# Side-chain changes in a minibinder against a CN hydrolase domain-containing protein

The target is a CN hydrolase domain-containing protein from a marine sediment metagenome.

Target sequence: MVDTAINDLKGRLAQIIQAGGDLIVIPMTSTDVDATFEDGYADEFLDTLLLDAQNVEAIGSTWARKVHLNAAITSAVDDINDLWRVILDADDTWTAVLAGNDVTEILICEDGASDAVRRCIGKWVFAVTTDGNDVTANYDQTLGIWTAA

Starting binder sequence: SKLEELREVYEALIEILEDSPGEDAQITTAPLSEIFESMFEKLEKKNDEDLFKKAKKKMMQYIKKLAKSDEFGFSKEKQKKLKKLIKKLKKS

Predicted starting complex, target first:
Amino acid sequence: MVDTAINDLKGRLAQIIQAGGDLIVIPMTSTDVDATFEDGYADEFLDTLLLDAQNVEAIGSTWARKVHLNAAITSAVDDINDLWRVILDADDTWTAVLAGNDVTEILICEDGASDAVRRCIGKWVFAVTTDGNDVTANYDQTLGIWTAA
Amino acid sequence: SKLEELREVYEALIEILEDSPGEDAQITTAPLSEIFESMFEKLEKKNDEDLFKKAKKKMMQYIKKLAKSDEFGFSKEKQKKLKKLIKKLKKS
């Protein structure tokens, strides 16, 4: 379950989605992805982030990156709470992930032609012990993955 | 060149992972391709020794992870090929 929203007071993710941007979800096997996220999270591109030895992308079994096309992303104003929300409309499923391929986090980036242009937006706790069953990341359809106040 | 040697190791790694002669360990190589093709593009544009060392270290990290885990379902032959790549990379 991905049930935590990142708050970005500058509204960058909402602006990306309103401009037609896509998102890409990346499962990670590293525990507590590097402090680089703390300083350059929104400004760090994926290619630089993945060079760090601490940041390890999940490559075993059926793990794969998941693209969310713009049409499947909701950017909505919540007038009651005076904020914008970004919501991934569909869950992600990885089929039959063999045991021994545990993940701890997911990253979400603005998608693009290569990792050199995929801007890293944030990370979410996604602790999964694999056992050969399907794995699903369930995105909260009320909280979303991101808010701007 | 050092860059050409590193690319040869990368290409050999992909070939090993994509070779599935009937003992199927299902593994996608697309994430590896995304990571390393971006690294090679950077290295080709800039002669940066520090970036090269980081790329080599990252490649070693992935090959070691792949070679150690019986959980990928790899044959012993594929595991041996991966271990040989580790040795080749250490020598470069």

All structures and outcomes here are computed predictions, and none has been checked by experiment.

## Helices 2 and 3 and the nearby loop

Binder E41, in helix 2, makes no lasting contact with the target. What follows from changing E to D at position 41?

The change is predicted to be neutral, so the starting design remains the current lead. D41 has no steady partner either, which probably explains the result. Elsewhere, binder S38 gains contact with target D115, and binder E71 loses target A99.

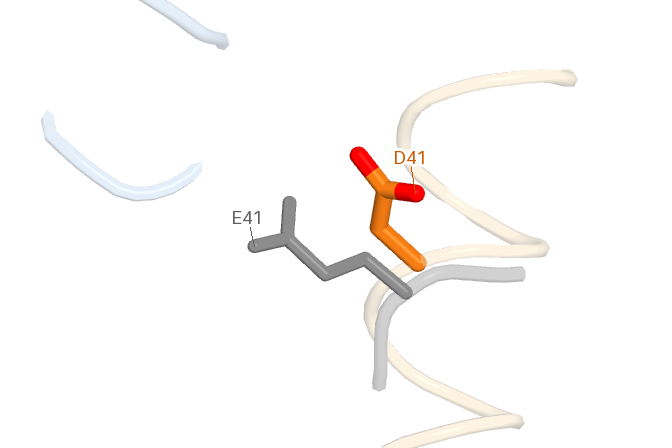
E to D at position 41, with the old side chain gray and the new one orange; target residues, blue in close-ups, are too distant to appear here. The close-ups each come from a single predicted structure, whose polar contacts are dashed; the description keeps to bonds found in a majority of the models.

In helix 3, binder I63 also lacks a steady target partner. Does I to V at position 63 matter?

The modelled interaction stays about the same, and I63 is retained. V63 makes no regular contact, so the missing carbon seems unimportant to the interface. Binder E71 again loses target A99, without apparent cost.

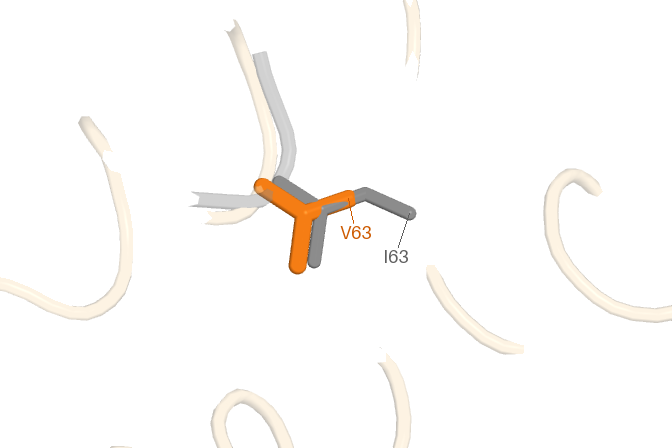
I to V at position 63, with no target residue near enough to draw.

Binder I35, in helix 2, rests against target L50 and E57. How does I to V at position 35 fare?

This candidate underperforms badly in silico and is dropped. It cannot be placed reliably on the target, so its contacts are unknown. Valine keeps the branched, nonpolar character of isoleucine, which suggests that this site needs the extra reach.

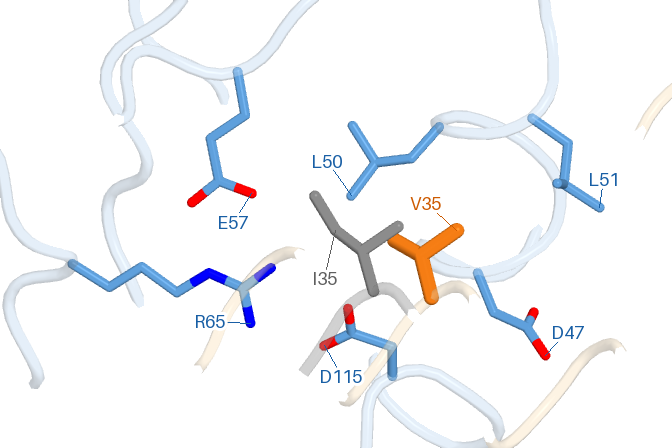
I to V at position 35, among target D47, L50, L51, E57, R65 and D115.

On the same helix, binder L32 touches I59 in a target loop. What does L to V at position 32 do?

It is expected to hurt, and leucine stays. No dependable arrangement of the complex emerges. The shorter valine may fall short of target I59, and its branching near the backbone is also less suited to a helix.

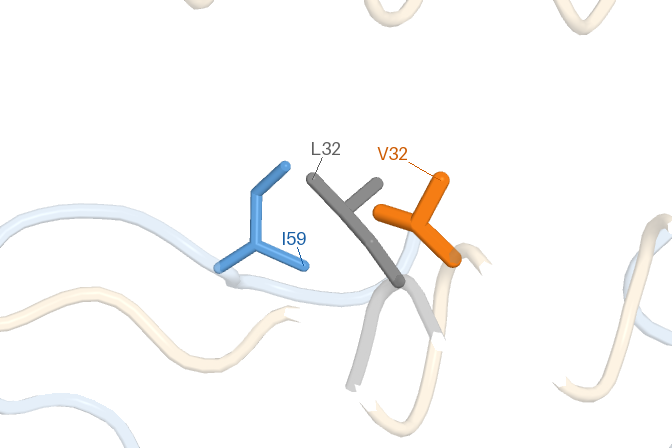
L to V at position 32, beside target I59.

E71, in a binder loop, lies against target A99 and G100. What is the effect of E to L at position 71?

The modelled interaction gets weaker, so the change is set aside. The binding geometry is too uncertain to supply an explanation. Possibly this loop position is partly exposed to water, where glutamate is more comfortable than leucine.

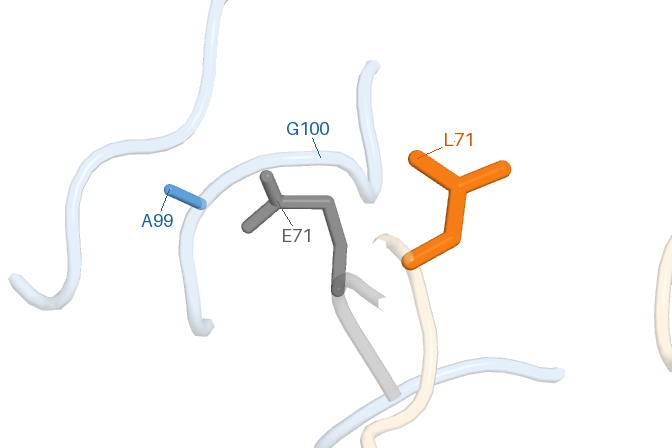
E to L at position 71, near target A99 and G100.

Binder Y62, in helix 3, contacts target V56 and I59 and hydrogen-bonds to the backbone of target E57. How does Y to H at position 62 compare with the current lead?

It is predicted to be strongly deleterious and is not kept. The candidate has no trustworthy placement. Histidine is aromatic and can form hydrogen bonds, but it is probably too short to cover the nonpolar residues while reaching the same backbone.

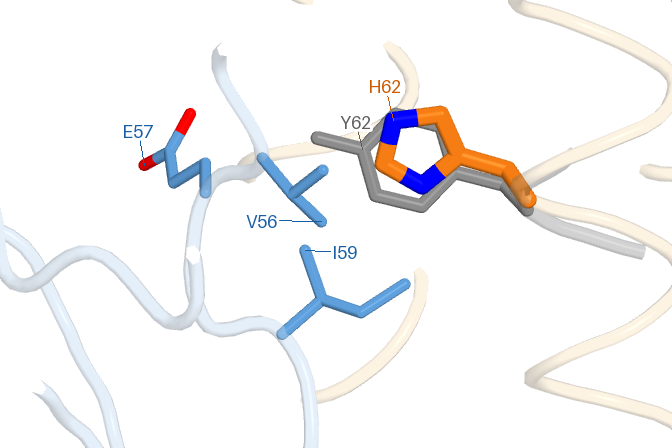
Y to H at position 62, with target V56, E57 and I59.

Binder E34, in helix 2, leans on target R65 and forms salt bridges with R65 and R118, although the target's negative D115 is close. What comes of E to V at position 34?

The candidate underperforms in silico, leaving E34 in place. Its contacts cannot be assigned with confidence. Giving up the attraction to the arginines probably costs more than is gained by relieving repulsion from D115.

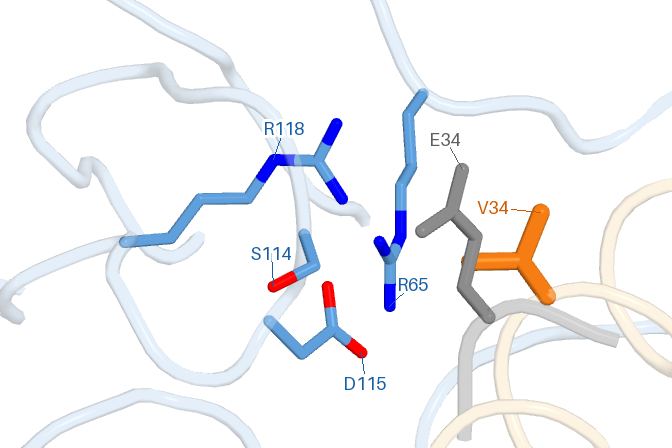
E to V at position 34, facing target R65, S114, D115 and R118.

Binder L66, in helix 3, sits against target I59. What happens with L to W at position 66?

The modelled interaction gets much stronger, and this candidate becomes the current lead. W66 still touches I59 and adds a hydrogen bond to its backbone. Binder P31, L51 and F72 gain contacts with target I59, L51 and N101, respectively, while binder E34 loses its salt bridge to target R65 and binder K42 its hydrogen bond to target T48. Tryptophan's broad ring and NH group plausibly suit a loop that offers both a nonpolar side chain and accessible backbone.

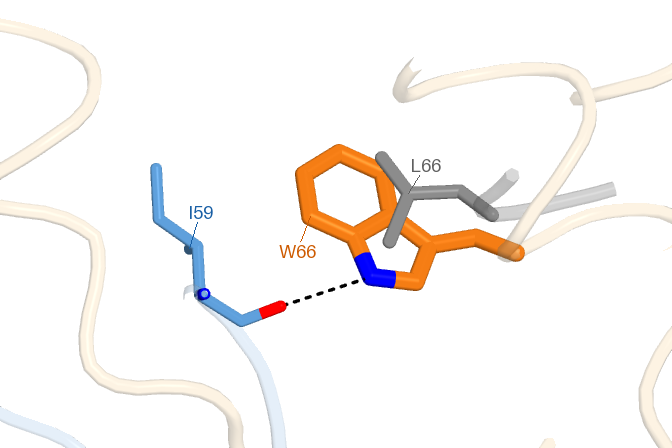
L to W at position 66, beside target I59.

With W66 carried forward, binder Y62 still meets target V56, I59 and the E57 backbone. What does Y to K at position 62 bring?

It is expected to hurt greatly, and tyrosine is retained. No reliable complex is predicted. Lysine has length, but it is flexible and charged; together with the histidine result, this suggests a need for a large ring with a far-reaching polar tip.

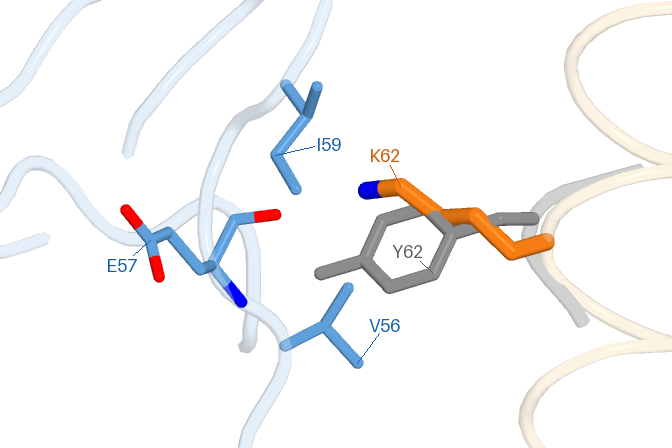
Y to K at position 62, laid onto the earlier design's pose with target V56, E57 and I59.

## Along helix 2

Binder Q26 only grazes target S61. How does the design respond to Q to L at position 26?

The prediction is essentially unchanged, and the current lead stands. L26 brushes S61 just as lightly, so the position seems too peripheral for its polarity to count.

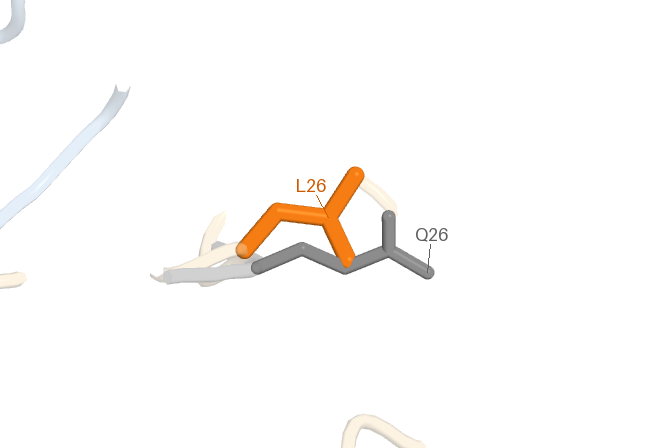
Q to L at position 26, with no target residue within drawing distance.

Binder S38 hydrogen-bonds to target D47. What is predicted for S to L at position 38?

The modelled interaction gets far weaker, so serine stays. Where this candidate would sit is unclear. Leucine cannot make serine's side-chain hydrogen bond, and it probably forces nonpolar bulk into a tight, acidic spot.

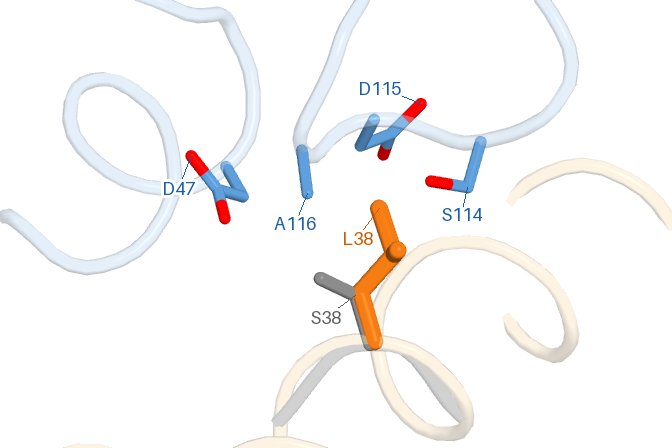
S to L at position 38, overlaid on the earlier design's pose near target D47, S114, D115 and A116.

Binder P31 touches target I59 in the current lead. Where does P to V at position 31 leave the design?

The candidate outperforms the current lead in silico and replaces it, carrying both V31 and W66. V31 keeps the I59 contact. Binder D24, I27 and T28 gain contacts with target S61, T62 and I59, respectively, while binder I27, L32 and E34 stop resting against target G60, I59 and R65. Valine restores the backbone NH that proline lacks, which may let the helix settle better along the target loop.

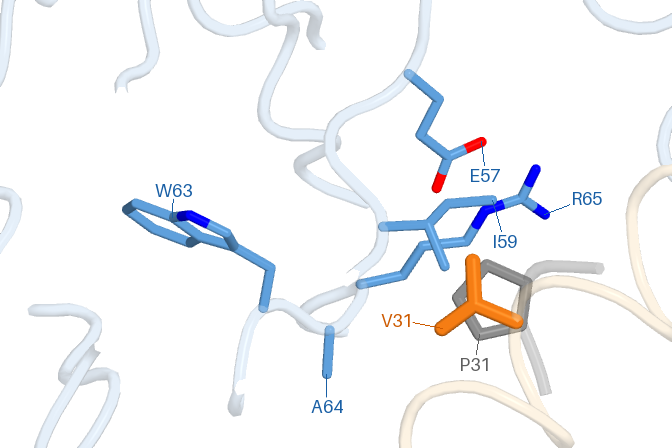
P to V at position 31, with target E57, I59, W63, A64 and R65.

Binder D24 now lies against target S61. What difference does D to N at position 24 make?

Very little is predicted, and the change is not adopted. N24 keeps the S61 contact, although binder K42 no longer presses on target D47. The similar shapes of aspartate and asparagine apparently matter more here than their charge.

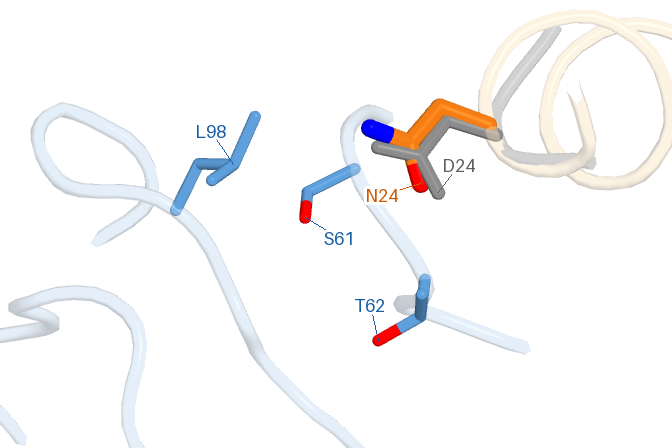
D to N at position 24, near target S61, T62 and L98.

In the current lead, binder E34 again forms salt bridges with target R65 and R118, close to target D115. How does E to D at position 34 turn out?

It is predicted to be deleterious, and glutamate remains. D34 keeps the bridge to R65 and escapes D115, but loses R118. Taken with the valine result, this suggests that the site needs both a negative charge and the length to deliver it.

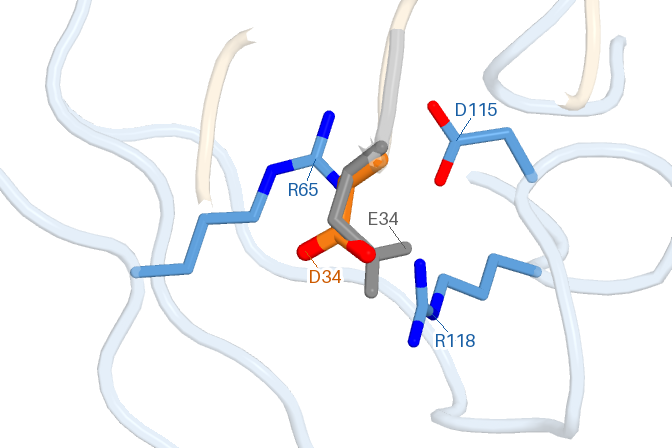
E to D at position 34, facing target R65, D115 and R118.

Binder M39 nestles against L50 and L51 on a target helix. What results from M to R at position 39?

The candidate underperforms by a wide margin in silico and is discarded. Its position on the target is unresolved. Although the acidic target D47 is nearby, burying arginine's charged group against leucines is probably too costly.

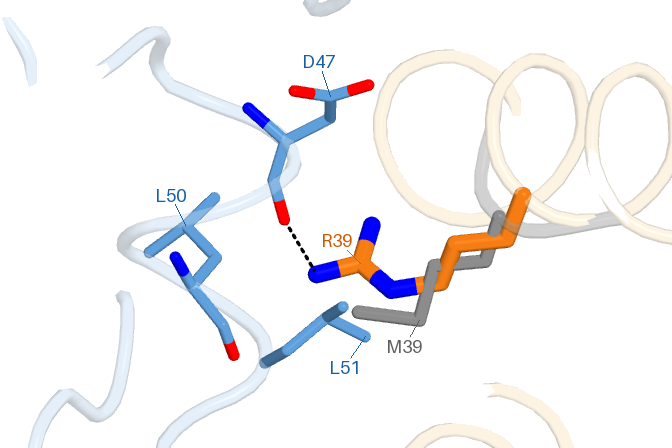
M to R at position 39, with target D47, L50 and L51.

## Helix 3 and the target loop around V56

Binder K57 touches target A53. What does the charge reversal K to E at position 57 do?

It is predicted to be neutral, so K57 stays. The new binder E57 has no persistent target contact, suggesting that the touch on A53 contributes little.

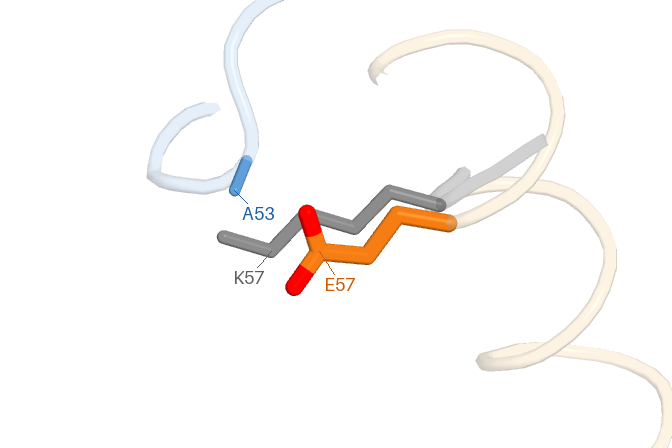
K to E at position 57, beside target A53.

Binder Q61 contacts target A53 and hydrogen-bonds to its backbone. How does Q to L at position 61 fare?

The change is expected to help, and it joins V31 and W66 in the current lead. L61 gives up A53 and rests on target V56, while binder K57 also loses A53. Nonpolar contact with valine is plausibly worth more than a hydrogen bond for which water can compete.

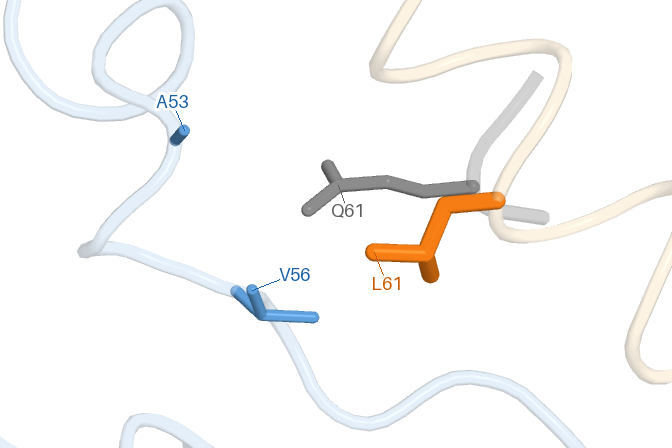
Q to L at position 61, with target A53 and V56.

Next to the new L61, binder Y62 retains its contacts with target V56 and I59 and its bond to the target E57 backbone. What does Y to K at position 62 do in this setting?

Once more the modelled interaction gets much weaker, and Y62 is kept. No convincing placement is found. The neighboring leucine apparently cannot make up for losing tyrosine's ring and hydroxyl.

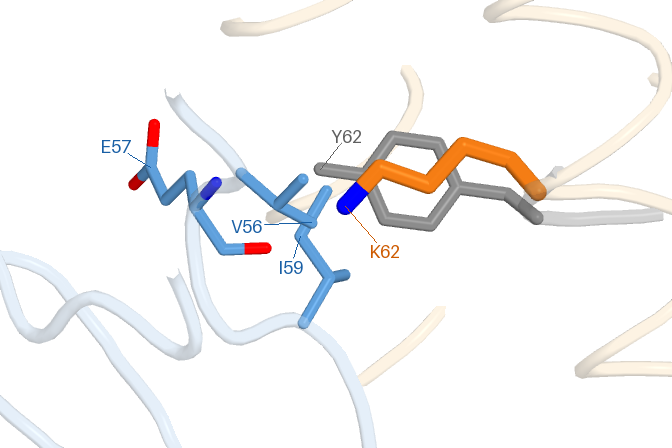
Y to K at position 62, superimposed on the earlier design's pose beside target V56, E57 and I59.

## The interface as a whole

The best design combines P to V at position 31, Q to L at position 61 and L to W at position 66. It far outperforms the starting design in silico, and its interface is predicted with confidence.

Final binder sequence: SKLEELREVYEALIEILEDSPGEDAQITTAVLSEIFESMFEKLEKKNDEDLFKKAKKKMMLYIKKWAKSDEFGFSKEKQKKLKKLIKKLKKS

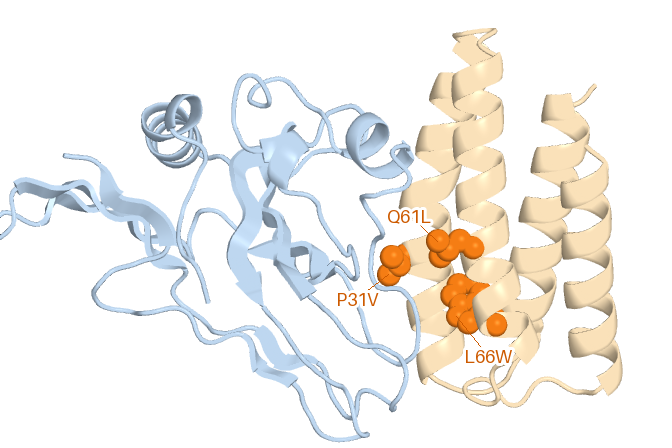
The whole final complex, with the target pale blue, the binder pale orange and side chains that differ from the start as orange spheres.

The predictions favor generous nonpolar cover for target V56 and I59. Binder V31 and W66 meet I59, L61 meets V56, and Y62 spans both while bonding to the target E57 backbone. Tryptophan at 66 gives the largest predicted gain, though its hydrogen bond is absent from the final complex, so its broad surface may be the lasting advantage. Around target L50 and L51, the predictions favor nonpolar side chains with enough reach, namely binder I35 and M39.

The favored polar residues are a glutamate at binder position 34, long enough to reach target R65 and R118, and a small serine at 38, which bonds to target D47 at the start and to the D115 backbone in the final complex. Binder K42 pairs with target D47, and binder K58 bonds to the backbone of target L50, D52 and N55, but no candidate tests their importance.

The predictions argue against shortening binder residues 32, 34 or 35, putting leucine at 38 or 71, placing arginine at 39, or trading Y62 for histidine or lysine. The changes tried at 24, 26, 41, 57 and 63 make little difference, whereas every predicted gain comes from a side chain facing target V56 or I59.